Scientist: The target is a Cro/CI family transcriptional regulator from Burkholderiales, possibly just one domain of it: MTSHAIDEAARILGSQVDLAKALGVSKSAVNQWKGEGRQVPAEHCPQIERLTGGQVKCEELNTEVDWAYLRTPATDVEQAAS

The starting design is a 123-residue nanobody: EVQLVESGGGLVKPGGSLRLSCAASGFKLEVLTMAWFRQAPGKEREFVSAIESSGRTHYADSVKGRFTISRDNAKNSLYLQMNSLRAEDTAVYYCARLLTPDPVEIPEEYDYWGQGTLVTVSS

Folding the sequences together gives this model.
């Protein structure tokens, strides 16, 4: 599941090494995120989404954060600061 | 497996036009800053133009108004339209990619380069 999303992000940037370099983390860290039962730390998910031009979404990388709530426009609901 | 292949170079008379292409493979160029540099014989590699992932463009003062950078994301290709060519535009033109957000004009920050395409402007 999330390992496919990490692989897709790597493909978009060229390689897993390129993804790690763009995030400022080690190649081994990216590898560990692909492990069974593992997910990308929430702190890196927005950056991956941005780096891929929105082609890989936070929801595909991490299922523990309520991303739908965080995306709600400020005009509809108090933004993610709550 | 990242590759950048330039094409479209050739011999053209002063005042003429030429369109360079750069085909990218192994990554999606649309998510990165892409640039054109050039190197004339006996000179340092010189910034020509860049396009950021946002679509924001940059031009060296020497080419503003004459050159236009563009891209086609569906074809994963970068272009440089060169109009009103001058003898001083004679150079090998290189396509390059910038993985990290750095100043677009610094060649040392670019991590992949094409092999170049020669443009000769001569009567």
């Amino acid at each position: 599941m999330t390992s496919h999303a990490i692989d897709e992000a790597a493909r978009i940037l060229g390689s897993q090494v390129d993804l790690a370099k763009a995030l400022g983390v080690s190649k081994s860290a990216v590898n560990q995120w692909k492990g069974e039962g593992r997910q990308v730390p929430a702190e890196h998910c927005p950056q991956i989404e941005r780096l891929t031009g929105g082609q890989v979404k936070c929801e595909e990388l991490n299922t523990e954060v309520d991303w739908a709530y965080l995306r709600t426009p400020a005009t509809d609901v108090e933004q993610a600061a709550s | 497996e990242v590759q950048l292949v330039e094409s479209g170079g050739g011999l053209v008379k002063p005042g003429g036009s030429l369109r360079l292409s750069c085909a990218a493979s192994g990554f999606k160029l649309e998510v990165l800053t892409m640039a054109w540099f050039r190197q004339a014989p006996g000179k340092e590699r010189e910034f020509v133009s860049a396009i950021e992932s946002s679509g924001r463009t940059h031009y060296a003062d020497s080419v503003k108004g004459r050159f236009t950078i563009s891209r086609d994301n569906a074809k994963n290709s970068l272009y440089l339209q060169m109009n009103s060519l001058r003898a001083e535009d004679t150079a090998v033109y290189y396509c390059a990619r910038l993985l990290t957000p750095d100043p677009v004009e610094i060649p040392e920050e670019y991590d992949y380069w094409g092999q170049g395409t020669l443009v000769t402007v001569s009567s």

How does it sit on the target?

Colleague: Its CDR1 loop lies against the target's I12, L13, T52 and Q55, while CDR3 reaches the helix carrying the target's D18 and K21. Numbering runs sequentially along each chain and follows no antibody scheme. All the structures and binding outcomes here are computed, not measured.

Scientist: The first step combines G26E, L99I and D111W. The binder's G26, in CDR1, grazes target R11 and G14. In CDR3, L99 rests against target D18 and K21, while D111 forms a salt bridge with K21 but lies near the similarly charged D18. Are these mutations tolerated without loss of affinity?

Colleague: No, predicted affinity falls, so the start remains our baseline, the best design so far. No reliable pose emerges to show new contacts. Branching closer to the backbone at 99 or losing the salt bridge could hurt, but the three effects can't be separated.

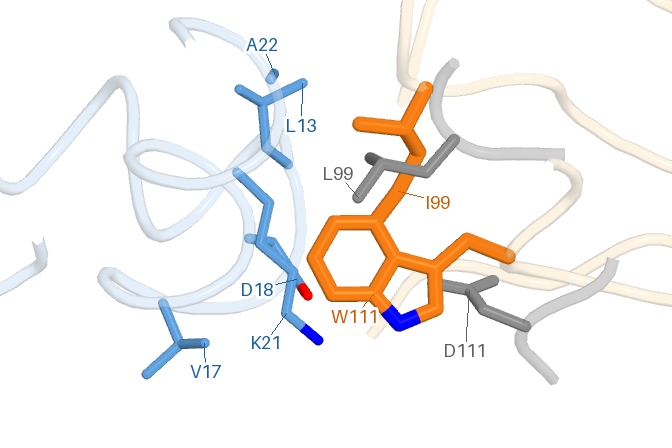
L99I and D111W near target D18, K21 and A22, with old side chains gray, new ones orange and target residues blue. Only one of the repeated predictions is pictured each time, with dashes for its possible hydrogen bonds; only those that persist from model to model count as bonds in the text.

Scientist: Next come F27Y and L99Q. F27, in CDR1, sits against target L13, and L99 against D18 and K21. Is the pair expected to increase affinity?

Colleague: No, a decrease is expected, and the baseline stays. The variant's placement is uncertain. Both mutations add polar groups to nonpolar side chains, and burying such groups without hydrogen-bond partners may be costly.

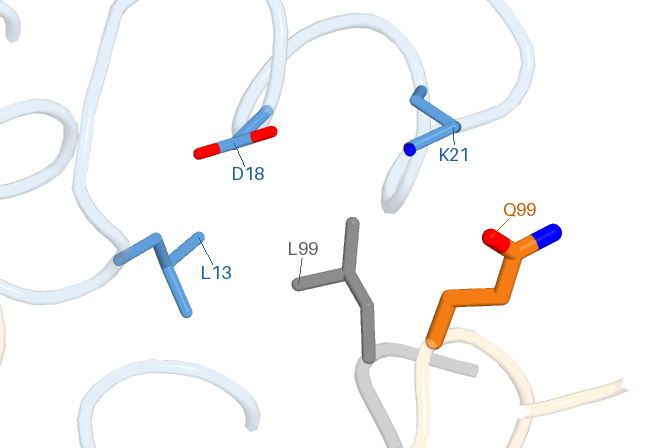
L99Q with target L13, D18 and K21.

Scientist: F27M changes that same ring on target L13, and D111I accompanies it, replacing the acid paired with target K21. Is it true that binding would be unaffected?

Colleague: No, predicted binding drops, and neither is kept. There is no dependable pose to inspect. Flexible methionine may cover L13 less well than a flat ring, and isoleucine can't form a salt bridge. Either could be responsible.

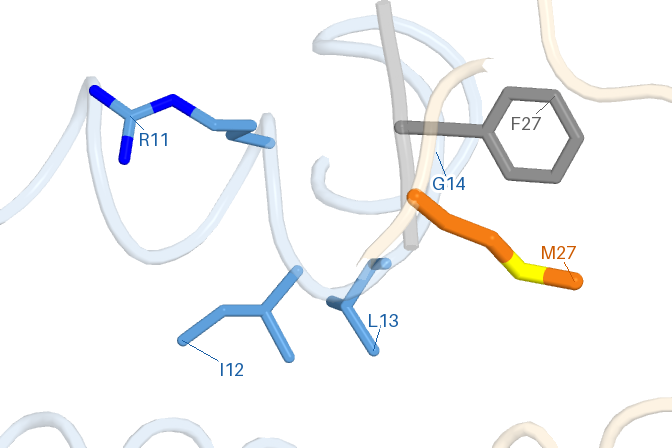
F27M with target R11, I12, L13 and G14.

Scientist: Now take V31Y with L99Q. V31, in CDR1, nestles against target I12 and T52, and L99 lies along D18 and K21. Does the binder become less sticky?

Colleague: Yes, it is predicted to be less sticky, with no clear docking position, so the baseline holds. Tyrosine may be too large for valine's space. However, L99Q appears in both this pair and the earlier one, so it could account for the loss.

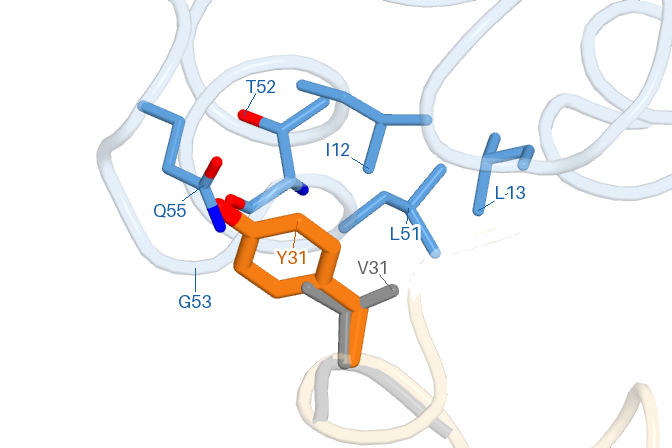
V31Y with target I12, L13, T52 and their neighbours.

Scientist: The binder's E30, in CDR1, hydrogen-bonds to Q55 in a target loop. Would you classify binding with E30R as increased, decreased or unchanged?

Colleague: Decreased, in the prediction, and we stay with the start. The new contacts are unresolved. Reversing the charge may put too much positive charge in a region that already holds binder K28 and target R11.

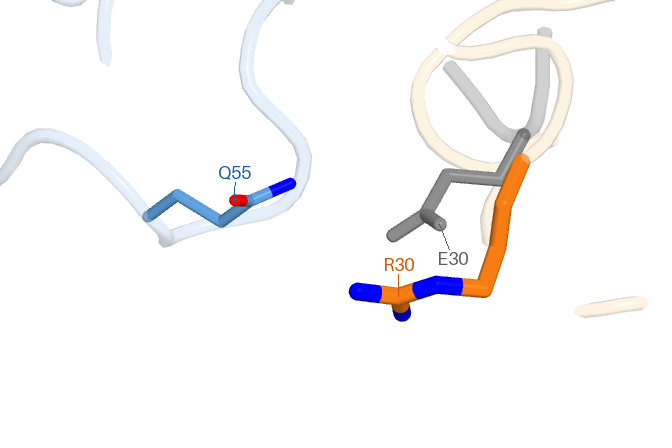
E30R with target Q55.

Scientist: The next step is K28Q, also in CDR1. K28 leans on target I12, shares a backbone-to-backbone hydrogen bond with it, hydrogen-bonds to Q55 and sits near R11. What do you predict for complex formation?

Colleague: It is predicted to be favoured, and K28Q enters the baseline. Glutamine keeps the I12 and Q55 contacts without placing a positive charge beside R11, and that relief probably explains the gain. It comes even though binder E30 loses its hydrogen bond to Q55 and binder D111 its salt bridge to K21.

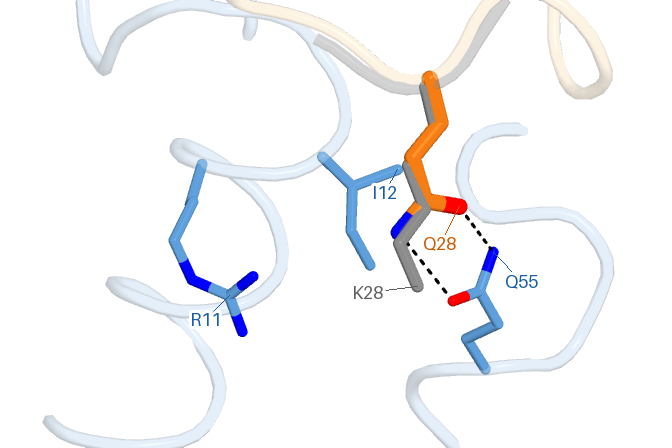
K28Q with target R11, I12 and Q55.

Scientist: In CDR3, R97 hydrogen-bonds to the backbone of target L13 and forms a salt bridge with D18. Is R97S tolerated without loss of affinity?

Colleague: No, predicted affinity falls sharply, and R97 stays. The variant has no convincing pose. Serine is short and neutral, so it presumably neither reaches that backbone nor offsets the charge of D18.

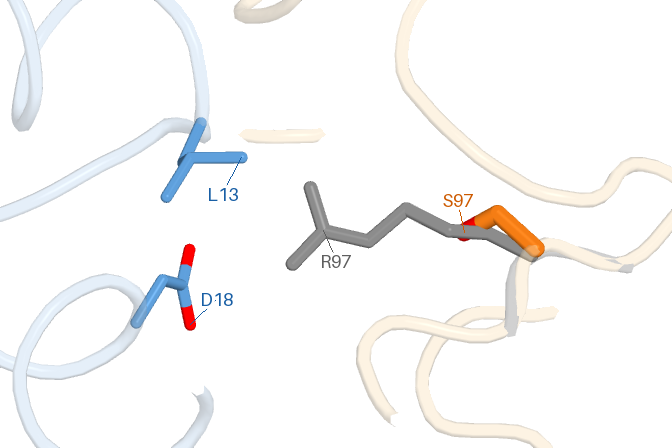
R97S with target L13 and D18.

Scientist: Consider G26R, F27Y and D111K together. G26 brushes target R11 and G14, F27 rests on L13, and D111 is still near D18. Is an increase in affinity expected?

Colleague: No, a large decrease is expected, leaving the baseline as it is. Lysine near D18 sounds attractive, but there is no trustworthy pose to show a pairing. Arginine at 26 might repel target R11, or the tyrosine hydroxyl might fit poorly beside L13. This step can't distinguish those possibilities.

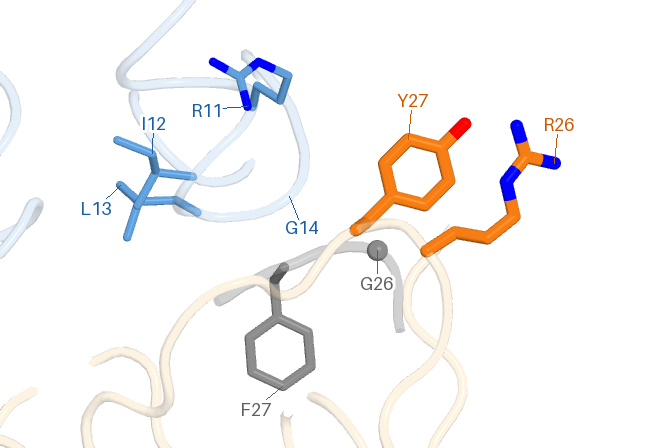
F27Y and G26R with target R11, I12, L13 and G14.

Scientist: Now E30R comes with T100V. In this baseline E30 only skims target Q55, and T100, in CDR3, has no consistent target contact. Is it true that binding would be unaffected?

Colleague: No, predicted binding rises, and both mutations carry forward. R30 also only skims Q55, while V100 settles against target A22. Swapping threonine's hydroxyl for a methyl plausibly suits that small nonpolar residue, though neither mutation can take sole credit. E30R was unfavourable alone, so either V100 outweighs its cost or losing K28 has made a positive charge acceptable here.

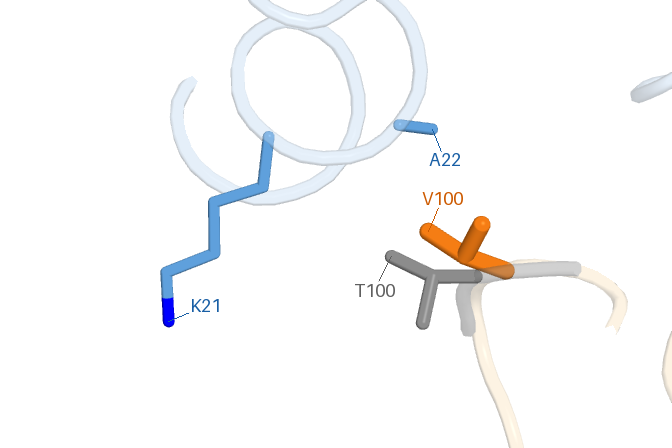
T100V with target K21 and A22.

Scientist: V31D puts an acid where the binder's valine meets target I12 and T52. Can you tell me whether the binder becomes less sticky?

Colleague: Yes, far less sticky by prediction, so V31 remains. No well-defined complex emerges. Aspartate is close to valine in size, which suggests the trouble is pulling a charge out of water and pressing it against a largely nonpolar patch.

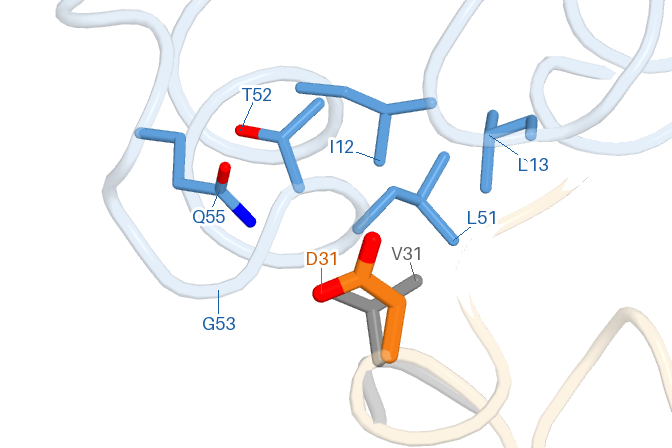
V31D with target I12, L13, L51 and T52.

Scientist: V31A shortens that same side chain on target I12 and T52, while V100Y enlarges the one on target A22. How would you classify their joint effect on binding?

Colleague: Greatly decreased, as computed, and neither is adopted. Without a reliable pose, I can only infer that alanine leaves a gap, that tyrosine crowds the target helix, or both.

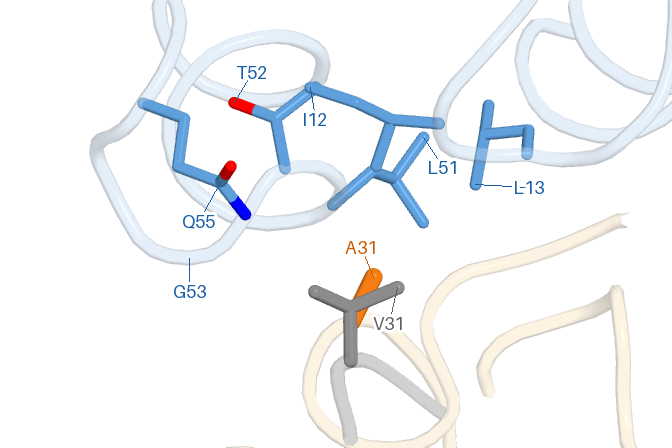
V31A with target I12, L13, L51 and T52.

Scientist: The binder's L99 now lies across target D18, K21 and A22. What is the prediction for complex formation with L99Y?

Colleague: It is predicted to be strongly disfavoured, and the baseline keeps leucine. The tyrosine's contacts can't be assigned with confidence. Its long, rigid ring probably doesn't fit the helix surface that leucine covers.

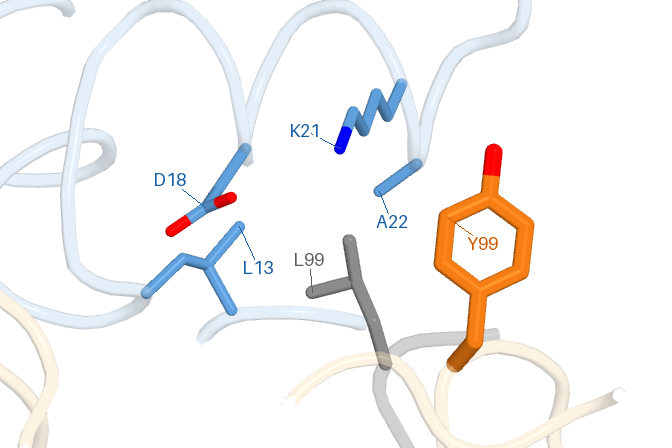
L99Y with target L13, D18, K21 and A22.

Scientist: R97Y puts an aromatic ring in place of the arginine that holds target D18 and the L13 backbone. Is it tolerated without loss of affinity?

Colleague: No, modelled affinity drops steeply, the pose is uncertain, and the baseline stands. Small serine and bulky tyrosine both fare badly, which suggests that this position needs arginine's charge and reach.

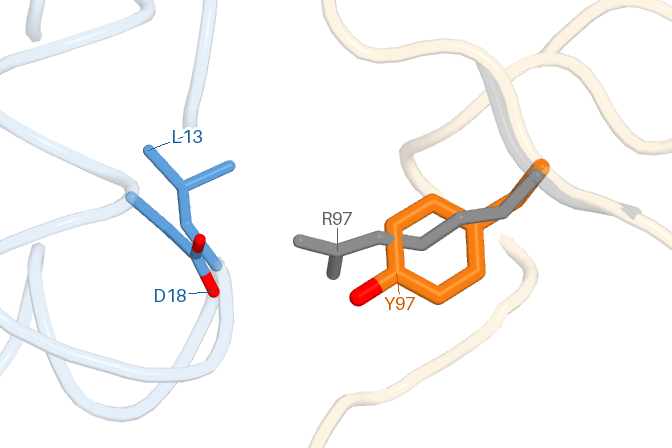
R97Y with target L13 and D18.

Scientist: Another step joins G26H, D102A and P103I. G26 lightly touches target R11 and G14, while D102 and P103, in CDR3, make no lasting target contact. Are these expected to increase affinity?

Colleague: Yes, an increase is expected, and all three join the baseline. H26 still only grazes R11 and G14, and neither A102 nor I103 gains a steady partner, so the contacts don't explain it. A change in loop shape or overall charge is possible, but no single mutation can be credited.

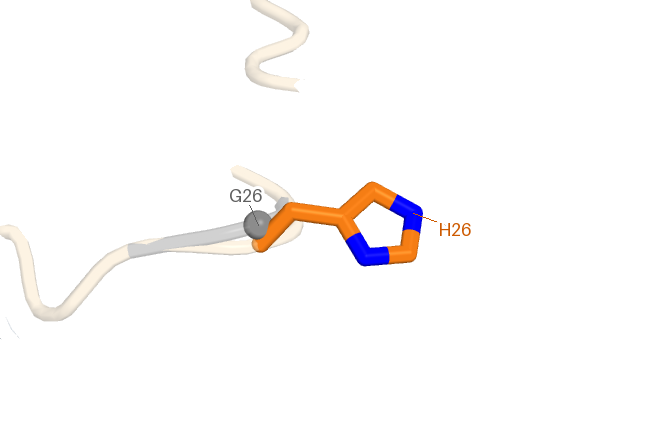
G26H, with no target residue near enough to be drawn.

Scientist: In that baseline, binder V100 makes only glancing contact with target K21 and A22. Is it true that V100Q would leave binding unaffected?

Colleague: No, binding is predicted to drop, so valine stays. Yet Q100 hydrogen-bonds to the backbone of K21 and rests against A22, so the contacts alone don't account for the loss. Dehydrating and immobilising a flexible polar side chain may cost more than the new bond returns.

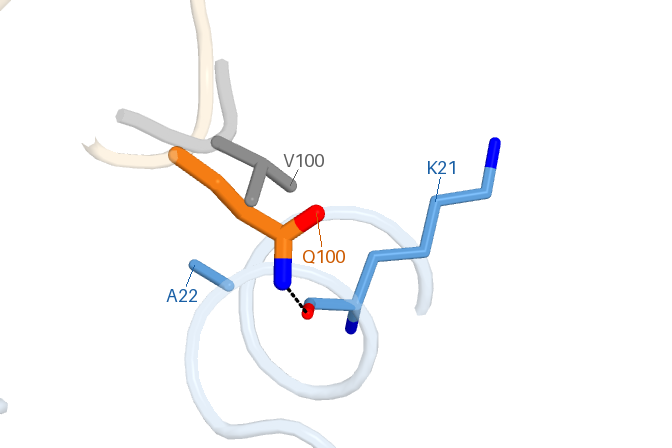
V100Q with target K21 and A22.

Scientist: R97Y comes up again on the current baseline, where R97 still engages target D18 and the L13 backbone. Does the binder become less sticky?

Colleague: Yes, it is predicted to be much less sticky, again without a settled pose, and arginine is retained. The mutations at 26, 102 and 103 apparently can't make up for losing its interactions.

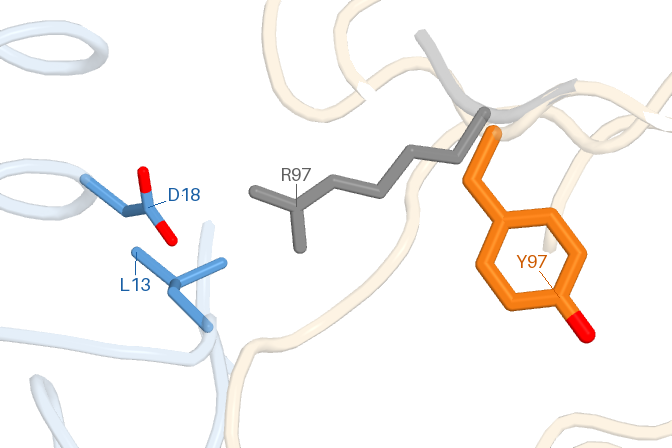
R97Y beside target L13 and D18.

Scientist: Which design comes out best overall?

Colleague: The one carrying G26H, K28Q, E30R, T100V, D102A and P103I: EVQLVESGGGLVKPGGSLRLSCAASHFQLRVLTMAWFRQAPGKEREFVSAIESSGRTHYADSVKGRFTISRDNAKNSLYLQMNSLRAEDTAVYYCARLLVPAIVEIPEEYDYWGQGTLVTVSS

Its predicted binding is far better than the start's, with moderate confidence in the modelled interface. In that model, binder R30 hydrogen-bonds to target Q55, and binder L32 joins F27 against target L13.

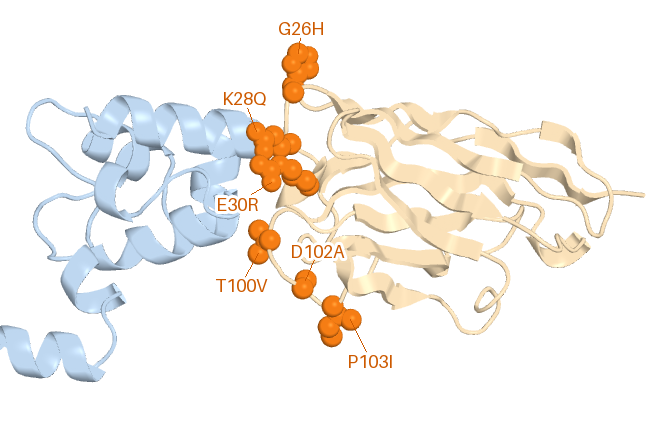
The whole final complex, with the target pale blue, the binder pale orange and side chains that differ from the start as orange spheres.

Scientist: So what does this target want from a binder?

Colleague: In CDR3, the predictions favour arginine at 97, reaching target D18 and the L13 backbone, and leucine at 99, lying across D18, K21 and A22. In CDR1, they favour nonpolar packing, with F27 and L32 on target L13 and a compact V31 on I12 and T52, although F27 changes only in combinations and L32 never changes. At 28, they prefer neutral glutamine, which keeps the hydrogen bonds to target I12 and Q55 without repelling R11.

At the edge of the interface, valine is preferred to glutamine at 100, while H26, R30, A102 and I103 have support only as parts of groups. The predictions argue against replacing R97, putting a bulky ring at 99 or an acid at 31, and assuming that an extra hydrogen bond will pay for itself.